The target is an HPt domain-containing protein: MTMVFEFRPSERIVIDTATLGDLFTRLGDRGAEDFVMETVEAISDTLAEVDGLLRKDRMDEIAPRAQRVSKLSAAIGLTSLARVSRDMGIAARRGDLVAYRAVWERLVRIGDRSLAQVWEVPGLSV

The starting antibody Fv, with heavy (HC) and light (LC) chains each numbered sequentially: VH: QVQLVQSGAEVKKPGASVKVSCKASGYTFTDGPVNWMRQAPGQGLEWMGWIRIQDGSATYADKFQGRVTFTLDTSISTAYMELSRLRSDDTAVYYCARRFFRFFTRSKFYWGQGTLVTVSS VL: DVVMTQSPLSLPVTLGQPASISCRSSQSLLQLDVLDLLHWYLQKPGQSPQLLIYLASDRASGVPDRFSGSGSGTDFTLKISRVEAEDVGVYYCMQRVQRPFTFGQGTKLEIK

Here is the predicted structure of the unmutated complex.
């Protein structure tokens, strides 16, 4: 008996709108826009750096960068990206190459979707 | 190759207006604001404001409010800065600048070559 | 407006020696304990400014690793470990915490 399974995404994108609301309250509309813009760019640049280090198998240099992405993601409510970036850091610290590649593939999917969705938040420039 | 190409140097009399253009080439004119800065001869940089391409909304530094207007012509990928009621202390090189980034790549910040505006009697 | 104060304003340096430029802001540039919204630009003679360091410590694309930025809050430092002839120009810090975005006065680096 052959079972056919329909492939589905393994992880939902979670955006913490309460965190985003806090940004607008604490920083004002302009301040929140500027902070989110700078944070998204910092995340993207750090992930580009991780991609370079991954291709060179420099895993000991990746863990602090994964921690940075996790912290930045949490600060703008990108909860799914924050969690997968933490998992990346754990895999990198252990030197677990197989887990590392699997987590990286998840991170790229979640990162791409999360960054695209942050620009759909009302009040942000896109 | 991405470039921001500005219009040529201008000489104006006090009280006149000047309009500087900034044309993007190598890309479609789609993302991020166009910033405008100026630099008087031998002086530092000064942010004048920006215009957002998506909705045409502009933000002006208070010093320039009421004298500067930013506009866009998206059909030709061009931003404009118009400064009116020119004074001799408006003599400066005027720059447009904007950021280009793609996800998972390092962002780049491009400046136009600058446009010298000289205001003299 | 946020006031950005650089020192020194003139910096003569011998080739191959280190250089250090200070930037101080009138209010904290550290947002939510995660990012310092402070950038460094270099304007070489006769050229448009170019981004050198963003977010206090991150080198822009193509910038040599002899350039480094440090500091947080109100005090920031740009360091050049070994000055080369191509490093001549005016260095500016810039804040993006509050509009209008403001620059320091500039530090002119020269070879002596």
């Amino acid at each position: 008996m052959t079972m056919v399974f329909e492939f589905r995404p393994s992880e939902r994108i979670v955006i913490d709108t309460a965190t985003l609301g806090d940004l607008f309250t604490r920083l004002g509309d302009r301040g929140a826009e500027d902070f989110v813009m700078e944070t998204v760019e910092a995340i993207s640049d750090t992930l580009a750096e991780v991609d370079g280090l991954l291709r060179k198998d420099r895993m000991d240099e990746i863990a602090p960068r994964a921690q940075r992405v996790s912290k930045l993601s949490a600060a703008i409510g990108l909860t799914s990206l924050a969690r997968v970036s933490r998992d990346m850091g754990i895999a990198a610290r252990r030197g677990d190459l197989v887990a590392y590649r699997a987590v990286w593939e998840r991170l790229v999917r979640i990162g791409d979707r999360s960054l695209a969705q942050v620009w759909e938040v009302p009040g942000l420039s896109v | 190759q991405v470039q921001l190409v500005q219009s040529g140097a201008e000489v104006k009399k006090p009280g006149a207006s000047v309009k500087v253009s900034c044309k993007a080439s190598g890309y479609t004119f789609t993302d991020g604001p166009v910033n405008w800065m100026r630099q008087a001869p031998g002086q530092g940089l000064e942010w004048m404001g920006w215009i957002r391409i998506q909705d045409g909304s502009a933000t002006y530094a208070d010093k320039f409010q009421g004298r500067v207007t930013f506009t866009l012509d998206t059909s030709i990928s061009t931003a404009y800065m118009e400064l009116s009621r020119l004074r001799s202390d408006d003599t400066a090189v005027y720059y447009c600048a904007r950021r280009f980034f793609r996800f998972f790549t390092r962002s780049k910040f491009y400046w136009g070559q600058g446009t010298l505006v000289t205001v003299s009697s | 407006d946020v006031v950005m104060t650089q020192s020194p304003l003139s910096l003569p340096v011998t080739l191959g020696q280190p250089a250090s430029i200070s930037c101080r802001s009138s209010q904290s540039l550290l947002q939510l304990d995660v990012l310092d919204l402070l950038h460094w630009y270099l304007q070489k003679p006769g050229q448009s400014p170019q981004l050198l360091i963003y977010l206090a410590s991150d080198r822009a694309s193509g910038v040599p690793d002899r350039f480094s930025g440090s500091g947080s809050g109100t005090d920031f430092t740009l360091k050049i470990s070994r000055v080369e002839a191509e490093d001549v120009g005016v260095y500016y810090c810039m804040q993006r915490v509050q509009r209008p975005f403001t620059f320091g006065q500039g530090t002119k680096l020269e070879i002596k």

All structures, and all verdicts on whether a swap helps, harms or preserves binding, are computed rather than measured.

## Candidate 1: HC 105 and 106

With HC T105V and R106K, the modelled interface improves, making this the running best. In CDR-H3, valine gives up a backbone hydrogen bond to target S44 and only grazes the surface, while lysine keeps the salt bridge to target E49. These contacts do not explain the gain.

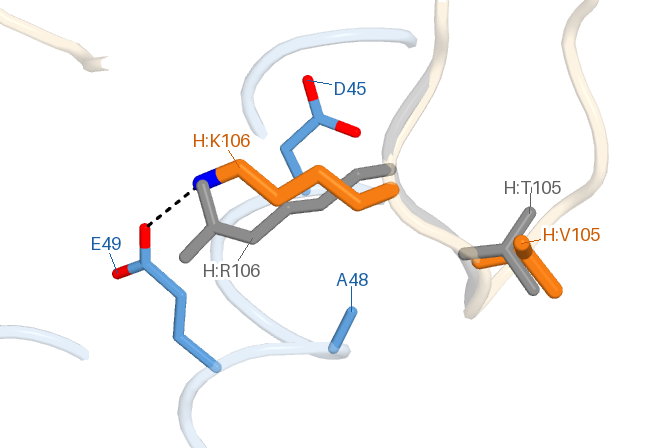
HC T105V and R106K near target D45, A48 and E49, with old side chains gray, new ones orange and target residues blue. The close-ups each come from a single predicted structure, whose polar contacts are dashed; the description keeps to bonds found in a majority of the models.

## Candidate 2: HC 52

HC R52Y is predicted to diminish binding and is dropped. The CDR-H2 arginine pairs with target E33, whereas tyrosine rests against target M37. LC R99 also loses its bridge to that glutamate, suggesting that the new packing cannot repay the lost charge pairing.

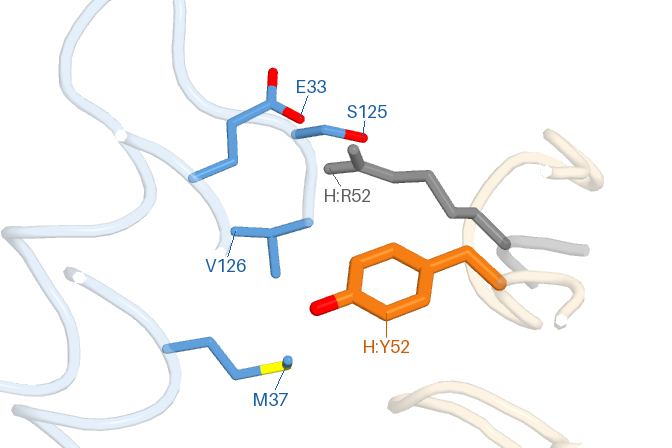
HC R52Y beside target E33, M37 and S125.

## Candidate 3: HC 105 and 106

Combining HC V105W and K106G is far inferior by the score, so the running best stands. No reliable pose emerges. Tryptophan may be too bulky for valine's place, and glycine removes the charge that pairs with target E49 while probably loosening the loop.

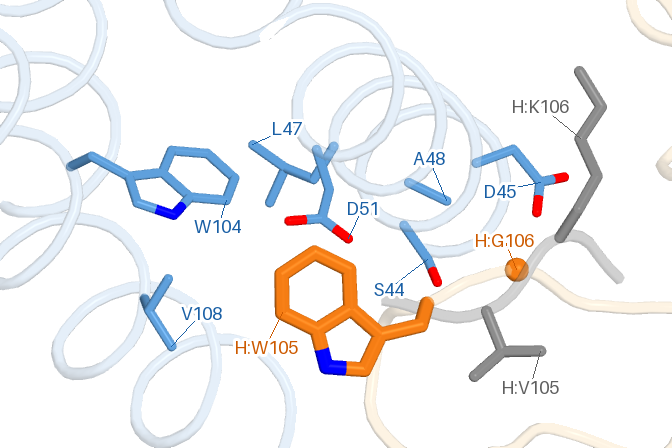
HC V105W and K106G near target S44, D45 and A48.

## Candidate 4: HC 99

HC R99Y is expected to make a much weaker binder and is discarded. This CDR-H3 arginine lies against target E41 and forms a salt bridge with it. The variant cannot be placed with confidence, but a neutral ring is plausibly a poor match for this acidic patch.

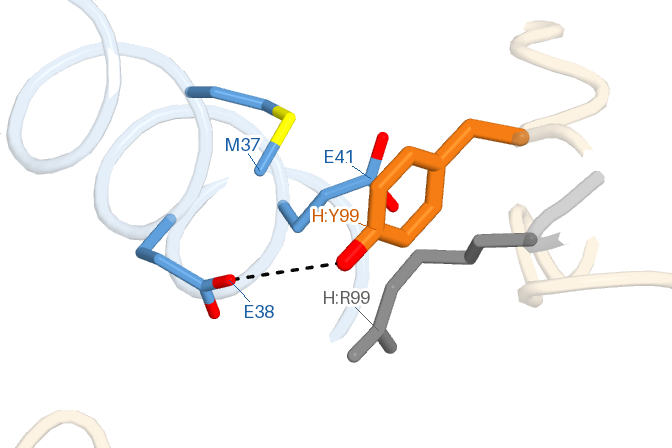
HC R99Y with target M37, E38 and E41.

## Candidate 5: LC 35, 96 and 101

Under LC L35G, R96G and F101M, the modelled interface deteriorates sharply, and none is kept. In the running best, the leucine contacts target E38, T39 and L72, the arginine bridges to target E38, and the phenylalanine meets target D34. The new pose is uncertain, though the glycines would strip away both packing and charge.

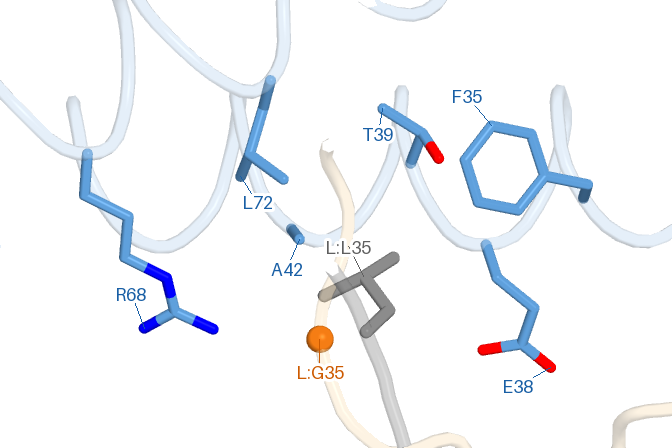
LC L35G, laid onto the earlier design's pose, near target F35, E38, T39 and L72.

## Candidate 6: LC 96

LC R96K is predicted to boost binding and joins the running best. The CDR-L3 lysine preserves the salt bridge to target E38 and now also packs against that residue. A slimmer side chain with the same charge may simply fit better.

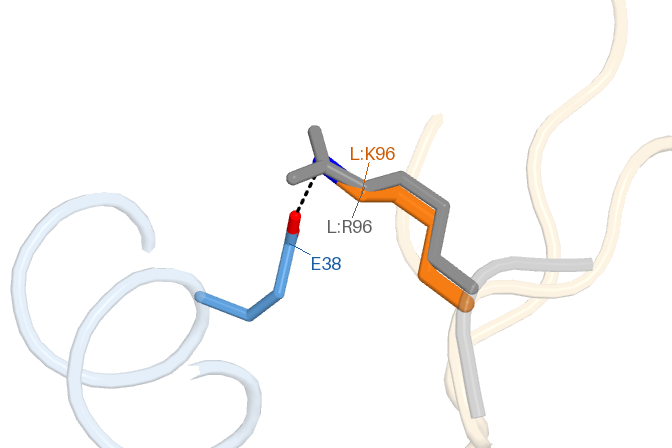
LC R96K beside target E38.

## Candidate 7: LC 33 and 101

LC D33L with F101K is far inferior by the score and is set aside. Leucine retains the hydrogen bond to target K71, which runs through the backbone. Lysine loses the ring's packing against target D34 and finds no lasting partner. That loss may matter, but neither swap is tested alone.

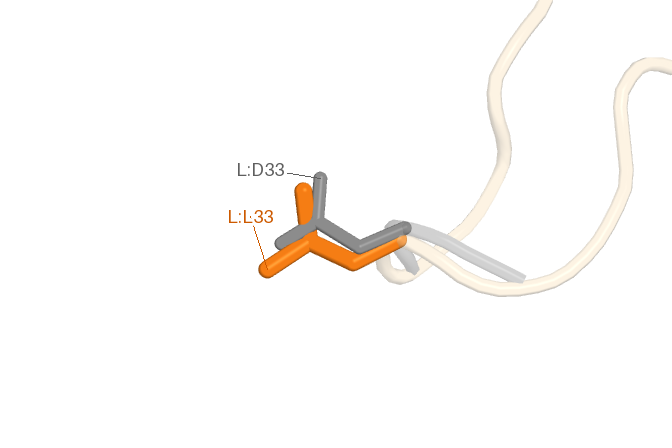
LC D33L, with no target residue near enough to be drawn.

## Candidate 8: HC 103

HC F103M leaves predicted binding about the same, and the running best stays. Methionine keeps the contact with target L115 and reaches target G111 and D112. Meanwhile, LC D33 loses its hydrogen bond to target K71 and LC V34 its contact with target L72, so gains and losses may cancel.

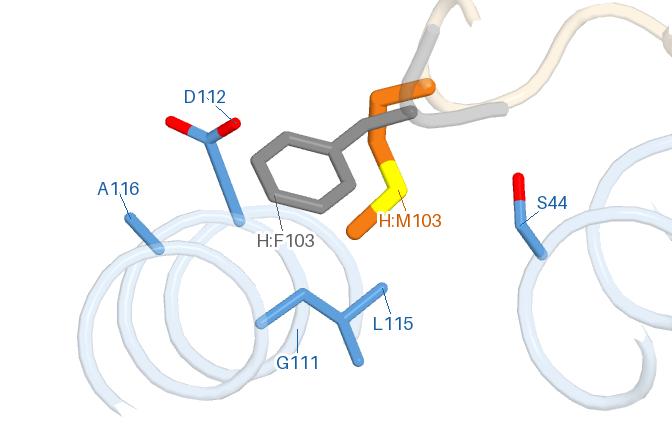
HC F103M near target G111, D112 and L115.

## Candidate 9: HC 50 and LC 31

A weaker binder is expected from HC W50R plus LC Q31F, so neither is retained. Arginine trades tryptophan's packing against target M37 for a salt bridge to target D34. LC 31 touches target F35 either way, and LC D33 loses its bond to target K71. A new salt bridge, it seems, need not offset what is given up.

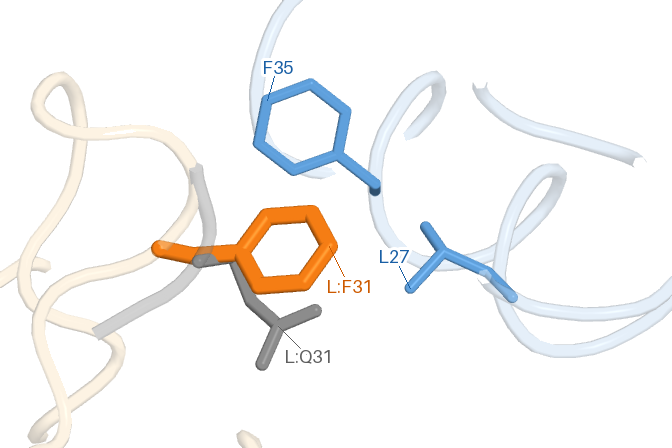
LC Q31F beside target L27 and F35.

## Candidate 10: HC 32 and 103, LC 101

Together, HC G32N, HC F103P and LC F101Y improve the modelled interface and become the running best. Asparagine hydrogen-bonds to target E41, where glycine has no stable contact. Tyrosine keeps a ring against target D34 and adds a hydrogen bond to it. Proline still meets target L115 and may stiffen CDR-H3. Any of these could contribute.

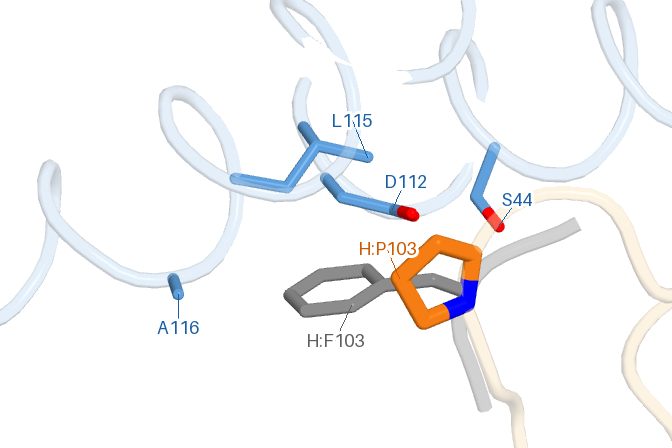
HC F103P near target S44, D112 and L115.

## Candidate 11: LC 99 and 101

LC R99Y and Y101H are predicted to diminish binding and are not carried forward. Replacing arginine relieves a close approach to the like-charged target R30, but forfeits salt bridges to target E33 and D34. Histidine keeps the hydrogen bond to target D34 without the packing. The losses appear to outweigh the relief.

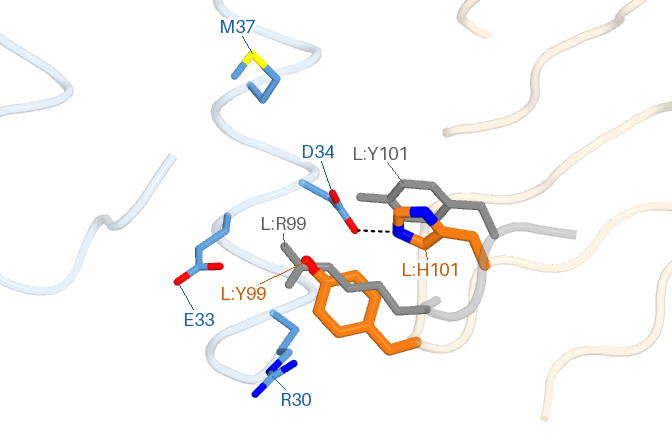
LC R99Y and Y101H with target R30, E33 and D34.

## Candidate 12: LC 32, 33 and 35

The modelled interface deteriorates greatly with LC L32Y, D33G and L35F, leaving the running best in place. The CDR-L1 leucines cover a largely hydrophobic patch that includes target L23, L27, F35 and L72, while the aspartate only brushes target K71. Without a dependable pose, crowding by the rings and added flexibility from glycine remain guesses.

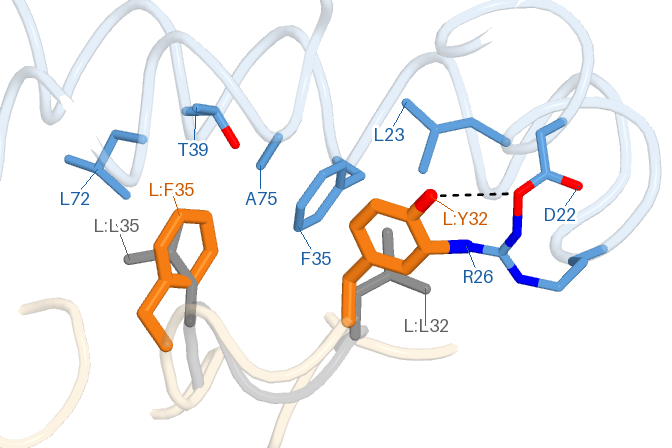
LC L32Y and L35F near target L23, F35 and L72.

## Candidate 13: HC 106 and LC 32

HC K106R with LC L32M is superior by the score and becomes the running best. The restored arginine rests on target A48 instead of bridging to target E49. Methionine touches target L23, R26, L27 and F35, as leucine does, and LC V34 gains contact with target K71. Methionine's flexibility may ease the fit, although the swaps' effects cannot be separated.

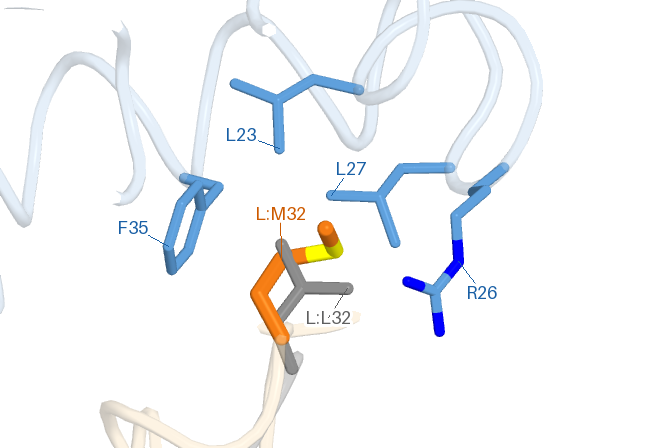
LC L32M among target L23, R26, L27 and F35.

## Candidate 14: HC 103, LC 32 and 101

HC P103G, LC M32L and LC Y101F are expected to give a far weaker binder and are dropped. The pose is unresolved. Phenylalanine lacks the hydroxyl to bond with target D34, yet both LC residues appear in earlier running bests. Proline makes little direct contact, so glycine may act by loosening CDR-H3, though no variant isolates this.

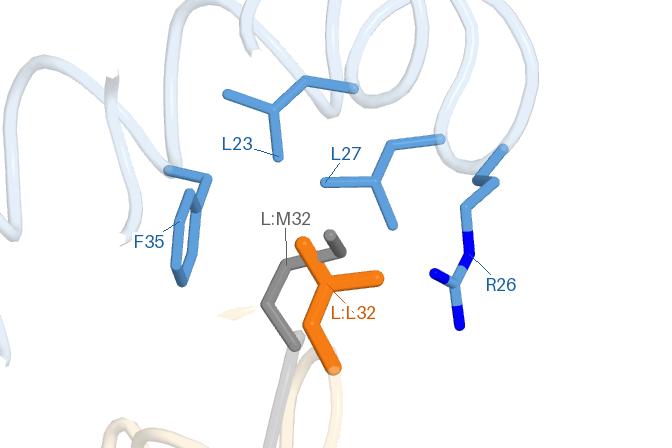
LC M32L among target L23, R26, L27 and F35.

## Candidate 15: HC 107

With HC S107I, the modelled interface holds roughly level, and serine stays. Isoleucine keeps the backbone hydrogen bond to target D45 but exchanges the side-chain bond for packing against target E41 and D45. HC R106 gains a salt bridge to target D45. The trade looks even.

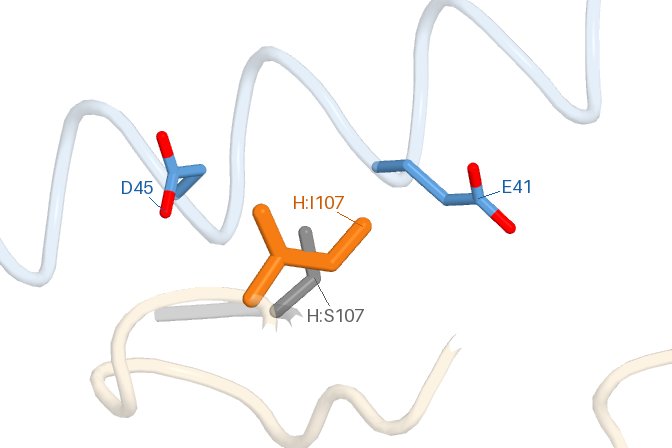
HC S107I beside target E41 and D45.

## Candidate 16: HC 104

HC F104Q is inferior by the score and is rejected. Phenylalanine nestles among target L47, W104, L107, V108, G111 and D112, with a backbone hydrogen bond to target S44. Glutamine retains only target W104 and V108, and HC R99 loses its bridge to target E38. A smaller, polar side chain probably fills this mostly nonpolar pocket poorly.

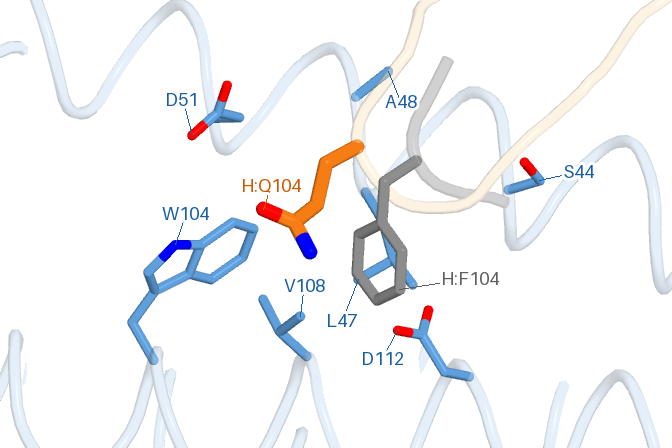
HC F104Q near target L47, W104 and V108.

## Candidate 17: HC 52

Predicted binding is essentially unchanged by HC R52K, so the running best keeps arginine. Lysine maintains the salt bridge to target E33, though HC P33 loses contact with target M37. Set beside the tyrosine in candidate 2, this suggests that positive charge matters more here than exact shape.

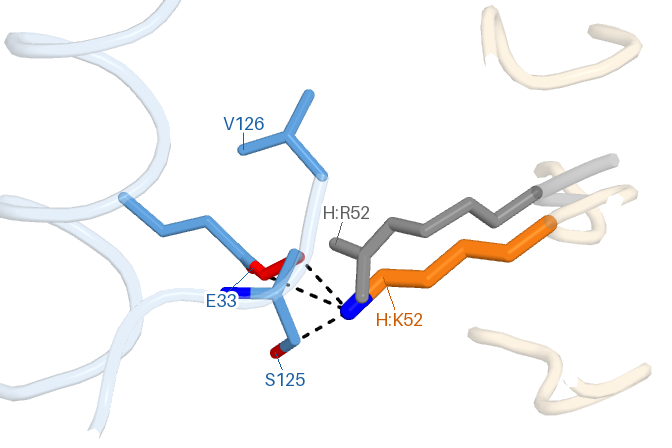
HC R52K beside target E33, S125 and V126.

## The resulting design

Candidate 13 is the overall best and is expected to be a much stronger binder than the start. It carries HC G32N, F103P and T105V with LC L32M, R96K and F101Y: VH: QVQLVQSGAEVKKPGASVKVSCKASGYTFTDNPVNWMRQAPGQGLEWMGWIRIQDGSATYADKFQGRVTFTLDTSISTAYMELSRLRSDDTAVYYCARRFFRPFVRSKFYWGQGTLVTVSS VL: DVVMTQSPLSLPVTLGQPASISCRSSQSLLQMDVLDLLHWYLQKPGQSPQLLIYLASDRASGVPDRFSGSGSGTDFTLKISRVEAEDVGVYYCMQKVQRPYTFGQGTKLEIK

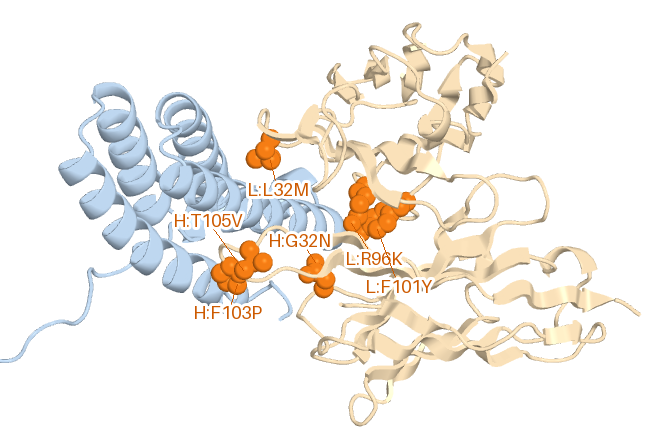
The whole final complex, with the target pale blue, the binder pale orange and side chains that differ from the start as orange spheres.

The predictions favor positive charges along the target's acidic helix: arginine or lysine at HC 52 for target E33, arginine at LC 99 for target E33 and D34, lysine at LC 96 for target E38, and arginine at HC 99 for target E38 and E41. HC N32 and LC Y101 add hydrogen bonds to the same stretch, although their support comes from combined swaps.

Beside these charges, the models favor nonpolar packing, with HC F104 in the pocket around target L47 and V108, and LC M32, V34 and L35 around target F35. HC 103 accepts phenylalanine, methionine or proline, and HC 107 serine or isoleucine. The predictions argue against replacing the paired arginines with tyrosine or putting glutamine in the pocket. They also urge caution with glycine in the contact loops, since every combination that introduces it fares far worse.